# Reshaping a minibinder against RfaH

The starting design is a 75-residue helical minibinder that rests its first and fourth helices against the transcription antitermination protein RfaH from a Candidatus Competibacteraceae bacterium. Nothing here was made or measured: all structures and binding effects are predictions.

Target sequence: MTEEVTASPNWYVIQTKPKQGLRAETNLKNQDYTVYYPQMTVERVRRGQRVVLPEPLFPNYIFIQLCRWTDNWHPLRSTRGVSRLVSFGNEPAIVPDEVIDSIAAQLDQTELRSLMQKGDRVRITNGCFRGLEAIFQAFDGETRVVLLLELLHKQTKLTVPLTDIDLSV

Starting binder: MKKKRRKIKRVAKRLLKRFFKDYSEEEYEKALKAFESGDYSSLIVLIDRMYDSNKNKSKKSFLYEVLIFLIKNLQ

The two are predicted to dock like this:
Amino acid sequence: MTEEVTASPNWYVIQTKPKQGLRAETNLKNQDYTVYYPQMTVERVRRGQRVVLPEPLFPNYIFIQLCRWTDNWHPLRSTRGVSRLVSFGNEPAIVPDEVIDSIAAQLDQTELRSLMQKGDRVRITNGCFRGLEAIFQAFDGETRVVLLLELLHKQTKLTVPLTDIDLSV
Amino acid sequence: MKKKRRKIKRVAKRLLKRFFKDYSEEEYEKALKAFESGDYSSLIVLIDRMYDSNKNKSKKSFLYEVLIFLIKNLQ
């Protein structure tokens, strides 16, 4: 009788404690688990300035690769920063490899999540053009943006502070 | 690539079915129709509404986040 020689490892999901994803990742890696905590580079506005920050794609979830037959599952729940192993019903949630591959591929294609792209419509929220819509063209450093505004059938280029446009759209 | 898009669609469809497991068949069929017709904007609105009204959000939170991620990448 031939026994099944290899159970392929599966991806499972760790839910982390709030704001402790990096702590959980570090502690899991220190126990020699294979983990994946996908990060995306995101543009944010801080104190009126455009800054670039890494942010987790799924803030409260880390993927962990385990073989059900050969790995020690016992330490997972006692690892600092870990809340629980995610379950579907009474079974640990298995994430298909295709999902992991899709996440990784999308992150490779998307180097940066920008605040705006050329051609986006924005609304001016301050100054003599307050309330008018304009077309975003480019950033001017970390604090200003270049807009195209149509007035009296004429396109006018404006440079305004980043804080003077509506970013919520 | 088209091959990766097809794989993502297949996975998203499976996750959609699992997300709607505890909802009515009518709600699932509406979501599936939007998904198959490519009306991803309507699908996202529907999923958001179903998730927001769910009494057991913590049990569906992971499915919701991954499903929305995959659907947005299909747009």

Binder helix 4 lies across a largely aromatic patch formed by the target's Val13, Leu57, Phe58, Tyr61, Phe63 and Phe88. Binder helix 1 runs alongside the target helix bearing Glu98, Val99 and Ser102. Each design mutates the parent sequence, meaning the best binder so far, and is compared with it.

## Lys4Leu, Leu63Phe and Glu65Met

Problem: What comes of leucine in place of Lys4, phenylalanine in place of Leu63 and methionine in place of Glu65? The old residues respectively graze the target's Ala105, contact its Phe88, and meet its Phe58 and Tyr61.

Solution: The design is inferior by the score and has no reliable pose. With three simultaneous mutations, the cause is unclear.

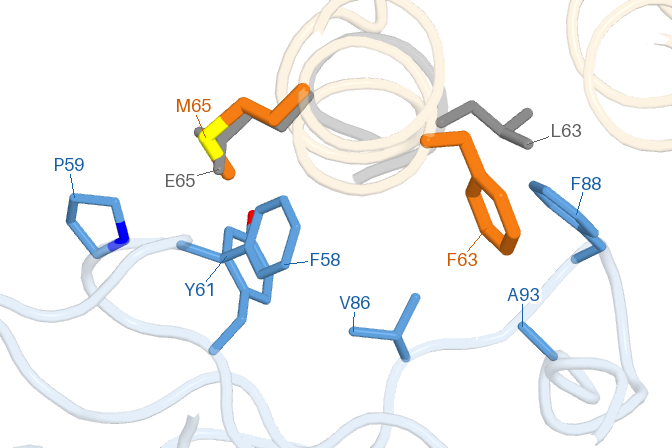
Glu65Met and Leu63Phe near target Phe58, Tyr61 and Phe88, with old side chains gray, new ones orange and target residues blue. In every panel, a dashed line is a polar contact in that particular model; the text goes by what most predictions agree on, which may be fewer bonds.

## Phe62Met and Phe69Met

Problem: How does methionine fare in place of both Phe62 and Phe69? Phe62 nestles among target Val13, Tyr61, Phe63, Phe88 and Val95, while Phe69 meets target Leu57, Phe58, Ile103 and Gln106.

Solution: Predicted affinity falls sharply, and the binder's placement becomes uncertain. Flexible methionines may fill these hydrophobic sites less well than rings, though either mutation could be responsible.

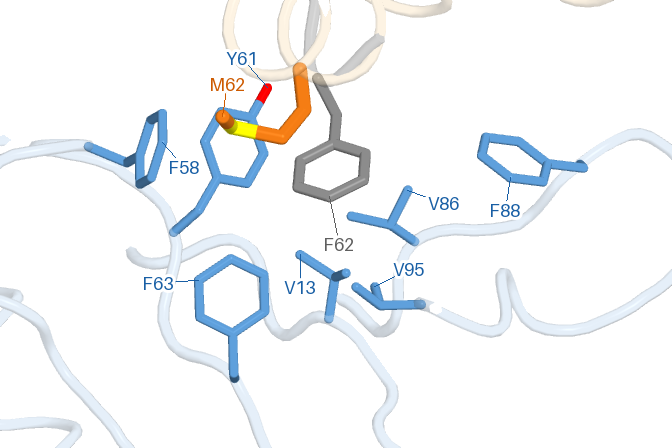
Phe62Met, laid onto the parent's pose, near target Val13, Tyr61 and Phe63.

## Arg18Trp

Problem: Arg18, on helix 1, leans against the target's Phe88. What does tryptophan in place of Arg18 do?

Solution: It is expected to reduce affinity, and no dependable pose emerges. The broad, rigid ring may be hard to accommodate here.

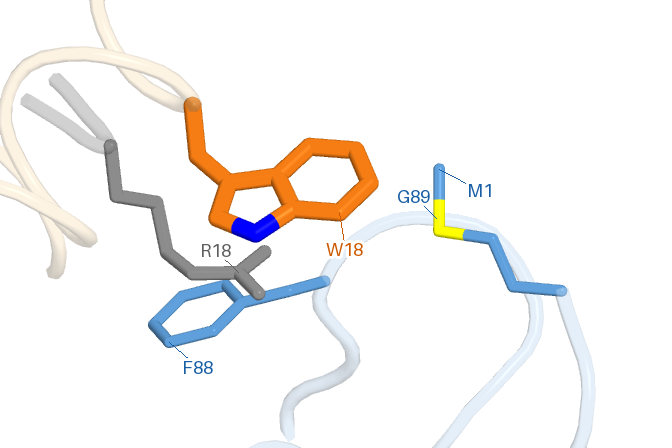
Arg18Trp beside target Phe88 and Gly89.

## Glu65Gln

Problem: Glu65, on helix 4, lies against target Phe58 and Tyr61. What about glutamine in place of Glu65?

Solution: This design is superior by the score and becomes the parent sequence. Gln65 keeps only the Phe58 contact, while binder Ser61 now presses against target Tyr61. On helix 1, Ile8 reaches target Glu98, and Val11 trades target Glu98 and Val99 for Pro96. A neutral amide probably costs less than a charge to bury beside an aromatic ring.

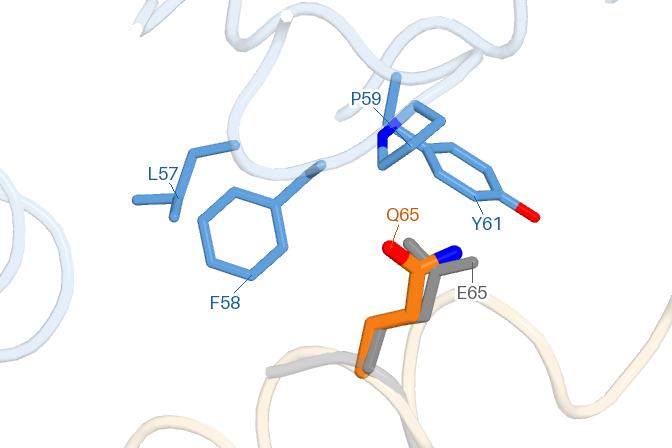
Glu65Gln near target Phe58 and Tyr61.

## Gln65Ser

Problem: Gln65 rests on the target's Phe58. What happens with serine in place of Gln65?

Solution: A large loss of affinity is expected, with no trustworthy pose. Serine is polar too, but probably too short to cover the ring.

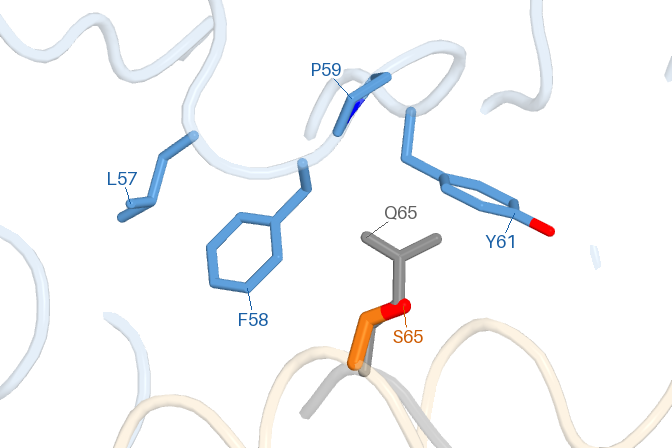
Gln65Ser near target Phe58 and Pro59.

## Leu63Tyr

Problem: The binder's Leu63 now only brushes target Phe88. How does tyrosine in place of Leu63 compare?

Solution: It is far inferior by the score, and the pose is unresolved. So faint a contact hardly explains this; the larger ring might disturb the binder's own packing.

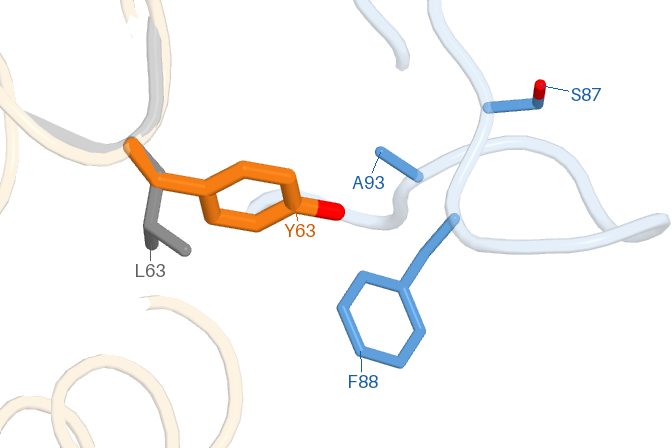
Leu63Tyr near target Ser87, Phe88 and Ala93.

## Gln65Leu

Problem: What follows from leucine in place of Gln65, the amide against target Phe58?

Solution: The mutation is expected to reduce affinity greatly, although Leu65 touches both Phe58 and Tyr61 on the target. The contacts do not explain the loss. Perhaps the position suits a long side chain with a polar tip.

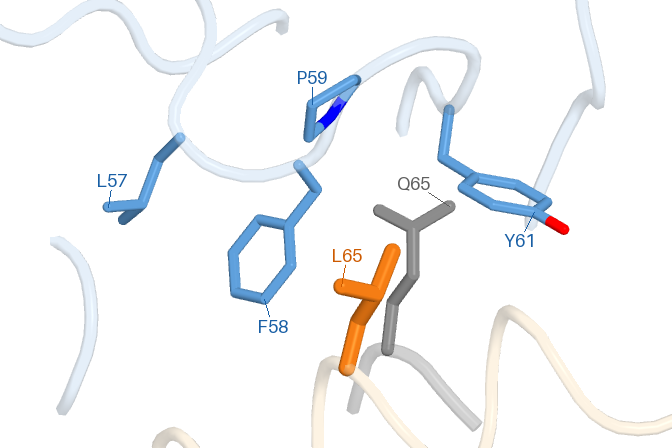
Gln65Leu near target Phe58 and Tyr61.

## Arg18Lys, Phe62Met and Phe69Tyr

Problem: What about lysine in place of Arg18, methionine in place of Phe62 and tyrosine in place of Phe69? Arg18 meets target Phe88. Phe62 fills the pocket around target Val13, with a backbone hydrogen bond to Tyr61, and Phe69 spans target Leu57 to Gln106.

Solution: By the score, this design is much inferior, and it finds no clear pose. Altering both large hydrophobic anchors is a plausible cause.

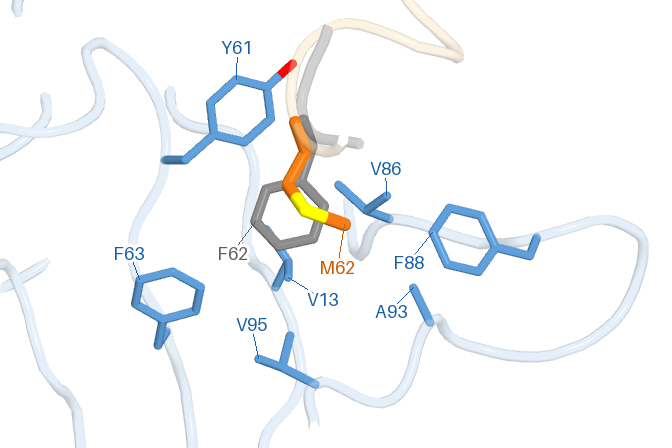
Phe62Met among target Val13, Tyr61, Phe63 and Phe88.

## Arg18Tyr and Phe69Tyr

Problem: Arg18 contacts target Phe88, and Phe69 contacts target Leu57, Phe58, Ser102, Ile103 and Gln106. What does tyrosine in place of each do?

Solution: Expected affinity drops steeply, with no settled placement. A hydroxyl at position 69 may be costly to bury, but the new ring at 18 could also contribute.

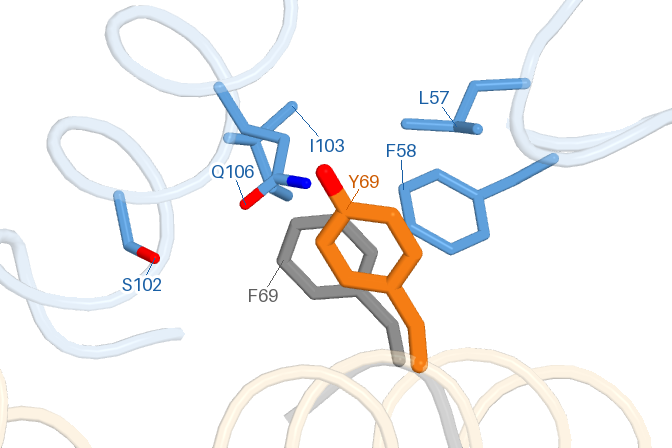
Phe69Tyr near target Leu57, Phe58, Ile103 and Gln106.

## Arg14Phe, Val66Leu and Leu70Asn

Problem: What results from phenylalanine in place of Arg14, leucine in place of Val66 and asparagine in place of Leu70? These respectively skim the target's Pro96, touch its Phe58 and touch its Val99.

Solution: The combination is far inferior by the score and lacks a convincing pose. Crowding at 66 or lost hydrophobic contact at 70 might contribute.

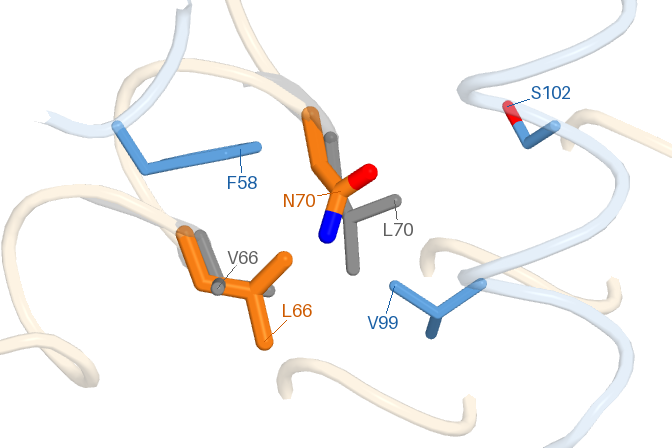
Val66Leu and Leu70Asn near target Phe58, Val99 and Ser102.

## Phe62Lys, Gln65Ser and Asn73Asp

Problem: How do lysine in place of Phe62, serine in place of Gln65 and aspartate in place of Asn73 fare? Phe62 occupies the target's Val13 pocket, Gln65 covers its Phe58, and Asn73 hydrogen-bonds to its Ser102.

Solution: They are expected to reduce affinity severely, leaving the pose in doubt. Ser65 already does badly alone, and a charge in the hydrophobic pocket is probably unfavorable too.

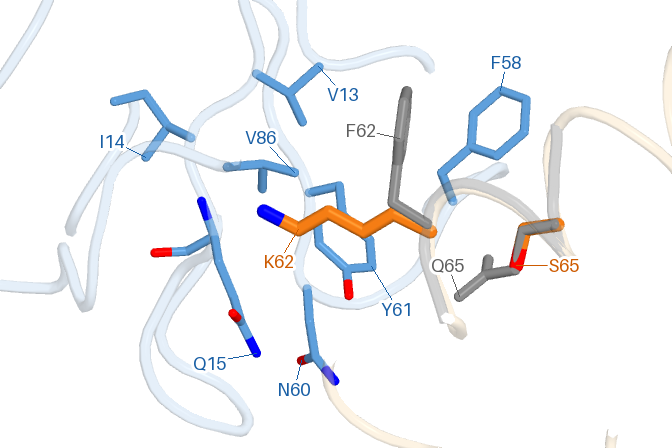
Phe62Lys and Gln65Ser, laid onto the parent's pose, near target Val13, Phe58 and Tyr61.

## Lys4Leu and Arg18Ile

Problem: Lys4 has no lasting target contact, while Arg18 touches target Phe88. What changes with leucine in place of Lys4 and isoleucine in place of Arg18?

Solution: The design is about level by the score, so the parent sequence stays. Neither new residue holds a contact, although binder Ile8 gains target Ser102. The arginine's contact appears dispensable.

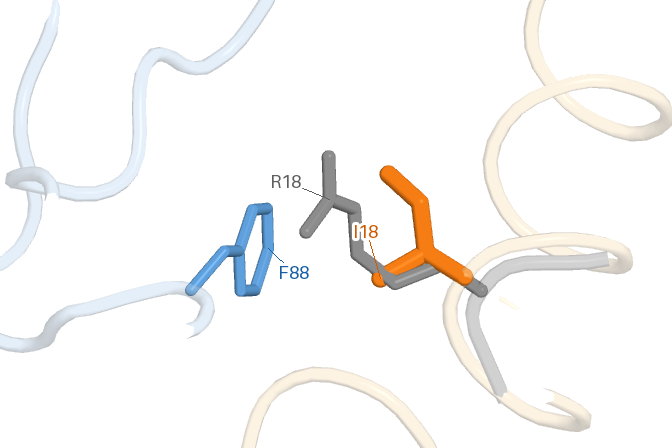
Arg18Ile near target Phe88.

## Lys7Pro, Phe62Leu and Leu63Ser

Problem: What about proline in place of Lys7, leucine in place of Phe62 and serine in place of Leu63? Lys7 lies against the target's Glu98, Phe62 sits in its Val13 pocket, and Leu63 grazes its Phe88.

Solution: The result is markedly inferior by the score, without a reliable pose. Proline may disrupt helix 1 and serine may loosen the binder's packing, but no mutation is isolated.

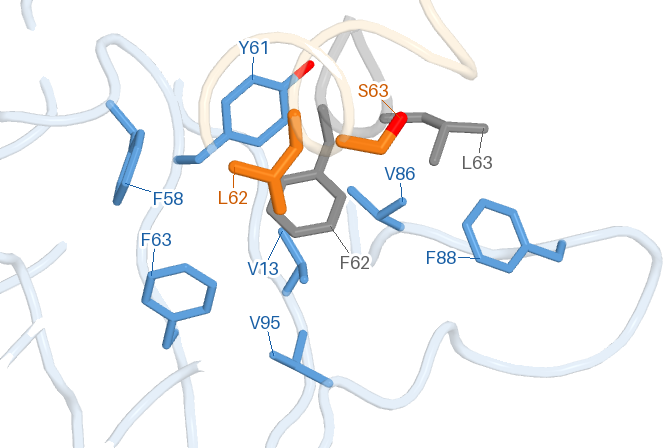
Phe62Leu and Leu63Ser near target Val13, Tyr61 and Phe88.

## Ile8Lys and Leu70Ile

Problem: Ile8 contacts target Glu98, and Leu70 contacts target Val99. What do lysine in place of Ile8 and isoleucine in place of Leu70 bring?

Solution: Much weaker binding is predicted, and the placement is uncertain. Lysine could in principle pair with the glutamate, but the original hydrophobic shapes may matter more.

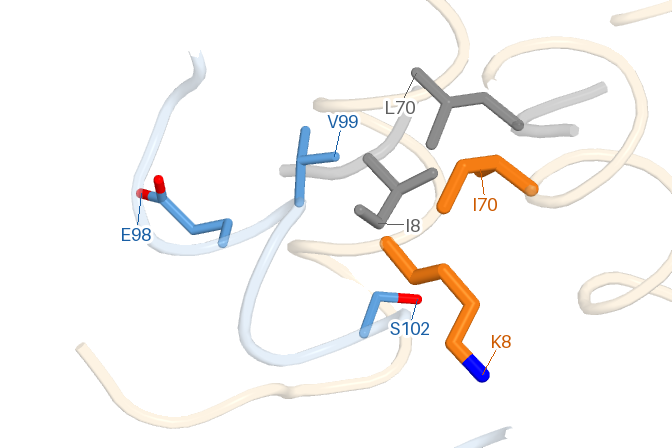
Ile8Lys and Leu70Ile near target Glu98, Val99 and Ser102.

## Ser61Asp and Phe62Leu

Problem: What happens with aspartate in place of Ser61 and leucine in place of Phe62? The binder's Ser61 hydrogen-bonds to the target's Tyr61, and Phe62 contacts target Val13, Tyr61, Phe63, Val86, Phe88 and Val95.

Solution: The pair is expected to enhance affinity, and both enter the parent sequence. Asp61 keeps the hydrogen bond, while Leu62 settles against target Val13, Phe58, Tyr61 and Phe63. The pose shifts: binder Arg14 forms a salt bridge with target Glu98, which Lys7 and Ile8 leave, and Val11 returns from target Pro96 to Glu98 and Val99.

The smaller leucine may let the helices reseat, and aspartate may be a stronger hydrogen-bond acceptor. The credit cannot be divided, but the earlier loss with Leu62 evidently depends on its companion mutations.

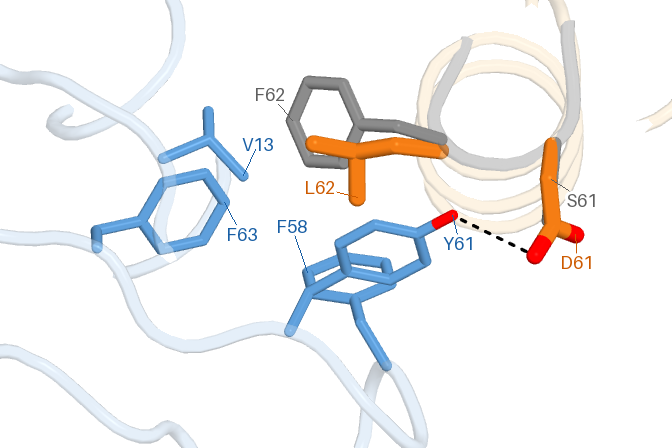
Phe62Leu and Ser61Asp, with the old binder laid onto the new pose, near target Val13, Phe58, Tyr61 and Phe63.

## Lys4Glu, Leu46Ile and Leu62Tyr

Problem: What follows from glutamate in place of Lys4, isoleucine in place of Leu46 and tyrosine in place of Leu62? Lys4 skims the target's Gln109, Leu46 on helix 3 makes no steady contact, and Leu62 fills the target's Val13 pocket.

Solution: This design is greatly inferior by the score. Glu4 grazes target Ala105, and Ile46 stays clear. Tyr62 exchanges target Phe58 and Phe63 for Val86 and Phe88, and as the pose shifts, binder Val66 loses target Ile103. The hydroxyl-bearing ring may push helix 4 out of position, though the other mutations could contribute.

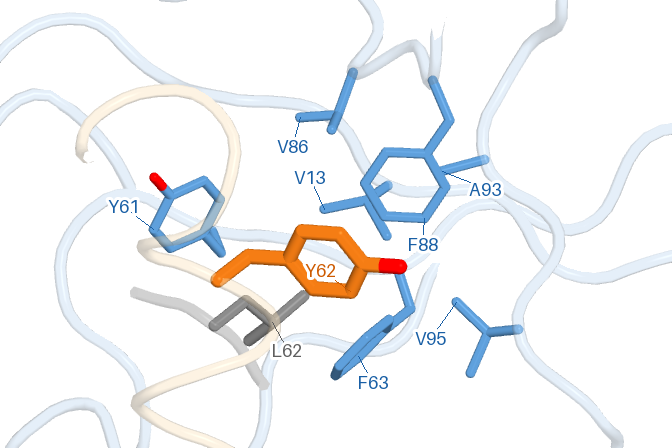
Leu62Tyr among target Val13, Tyr61, Val86 and Phe88.

## Phe69His

Problem: Phe69 sits against target Leu57, Phe58, Ile103 and Gln106. How does histidine in place of Phe69 fare?

Solution: On its own, this mutation is expected to reduce affinity drastically, and no firm pose remains. A smaller, more polar ring probably suits this hydrophobic site poorly.

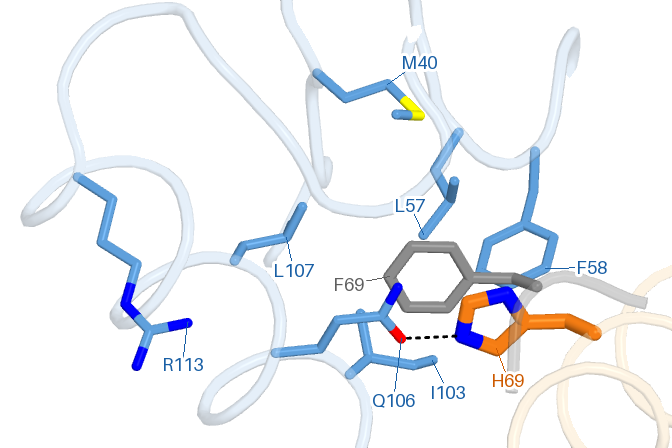
Phe69His near target Leu57, Phe58, Ile103 and Gln106.

## Lys7Met, Arg18Ile and Lys59Glu

Problem: What about methionine in place of Lys7, isoleucine in place of Arg18 and glutamate in place of Lys59? Lys7 brushes target Glu98 and Asp101, while the other two now lack steady contacts.

Solution: The design is superior by the score, and all three mutations are kept. Met7 lies against target Asp101, Glu59 grazes target Phe88, and Ile18 stays free. Binder Arg10 gains a salt bridge with target Glu98, and Val11 adds target Ser102. Closer seating of helix 1 may explain the gain, though no single mutation can be credited.

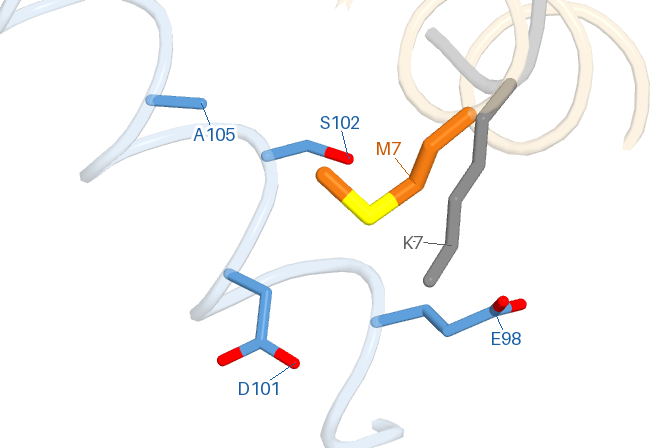
Lys7Met near target Glu98, Asp101 and Ser102.

## What RfaH wants from a binder

That design is the best overall. It carries Met7, Ile18, Glu59, Asp61, Leu62 and Gln65, has a confidently predicted interface, and is far superior to the start by the score.

Final binder: MKKKRRMIKRVAKRLLKIFFKDYSEEEYEKALKAFESGDYSSLIVLIDRMYDSNKNKSEKDLLYQVLIFLIKNLQ

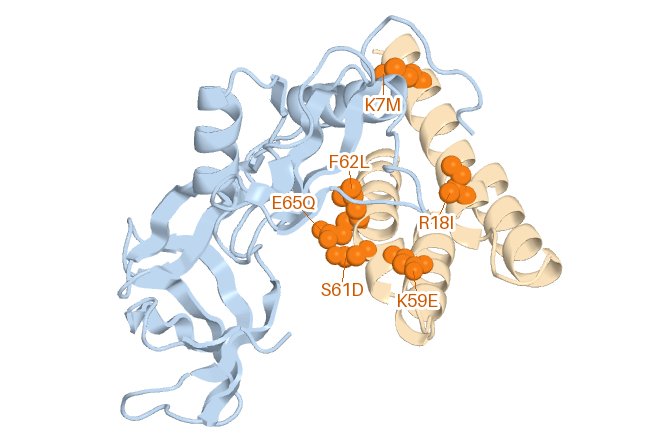
The final complex, with the target pale blue, the binder pale orange and side chains that differ from the start as orange spheres.

The predictions favor a hydrophobic stripe on binder helix 4. Leu62 fills the pocket of target Val13, Phe58, Tyr61 and Phe63, Val66 meets target Phe58 and Ile103, and Phe69 covers those two along with Leu57 and Gln106. Beside that stripe, they favor a hydrogen-bonding residue at binder position 61 for the target's Tyr61, and a long, neutral, polar glutamine at 65 over its Phe58.

On helix 1, the favored arrangement sets hydrophobic Met7, Ile8 and Val11 along the target helix, with an arginine pairing with target Glu98.

The clearest things to avoid, each predicted to be harmful alone, are histidine at binder position 69, serine or leucine at 65, tyrosine at 63 and tryptophan at 18. Methionine, lysine and tyrosine at 62 also fare poorly, though they appear only alongside other mutations.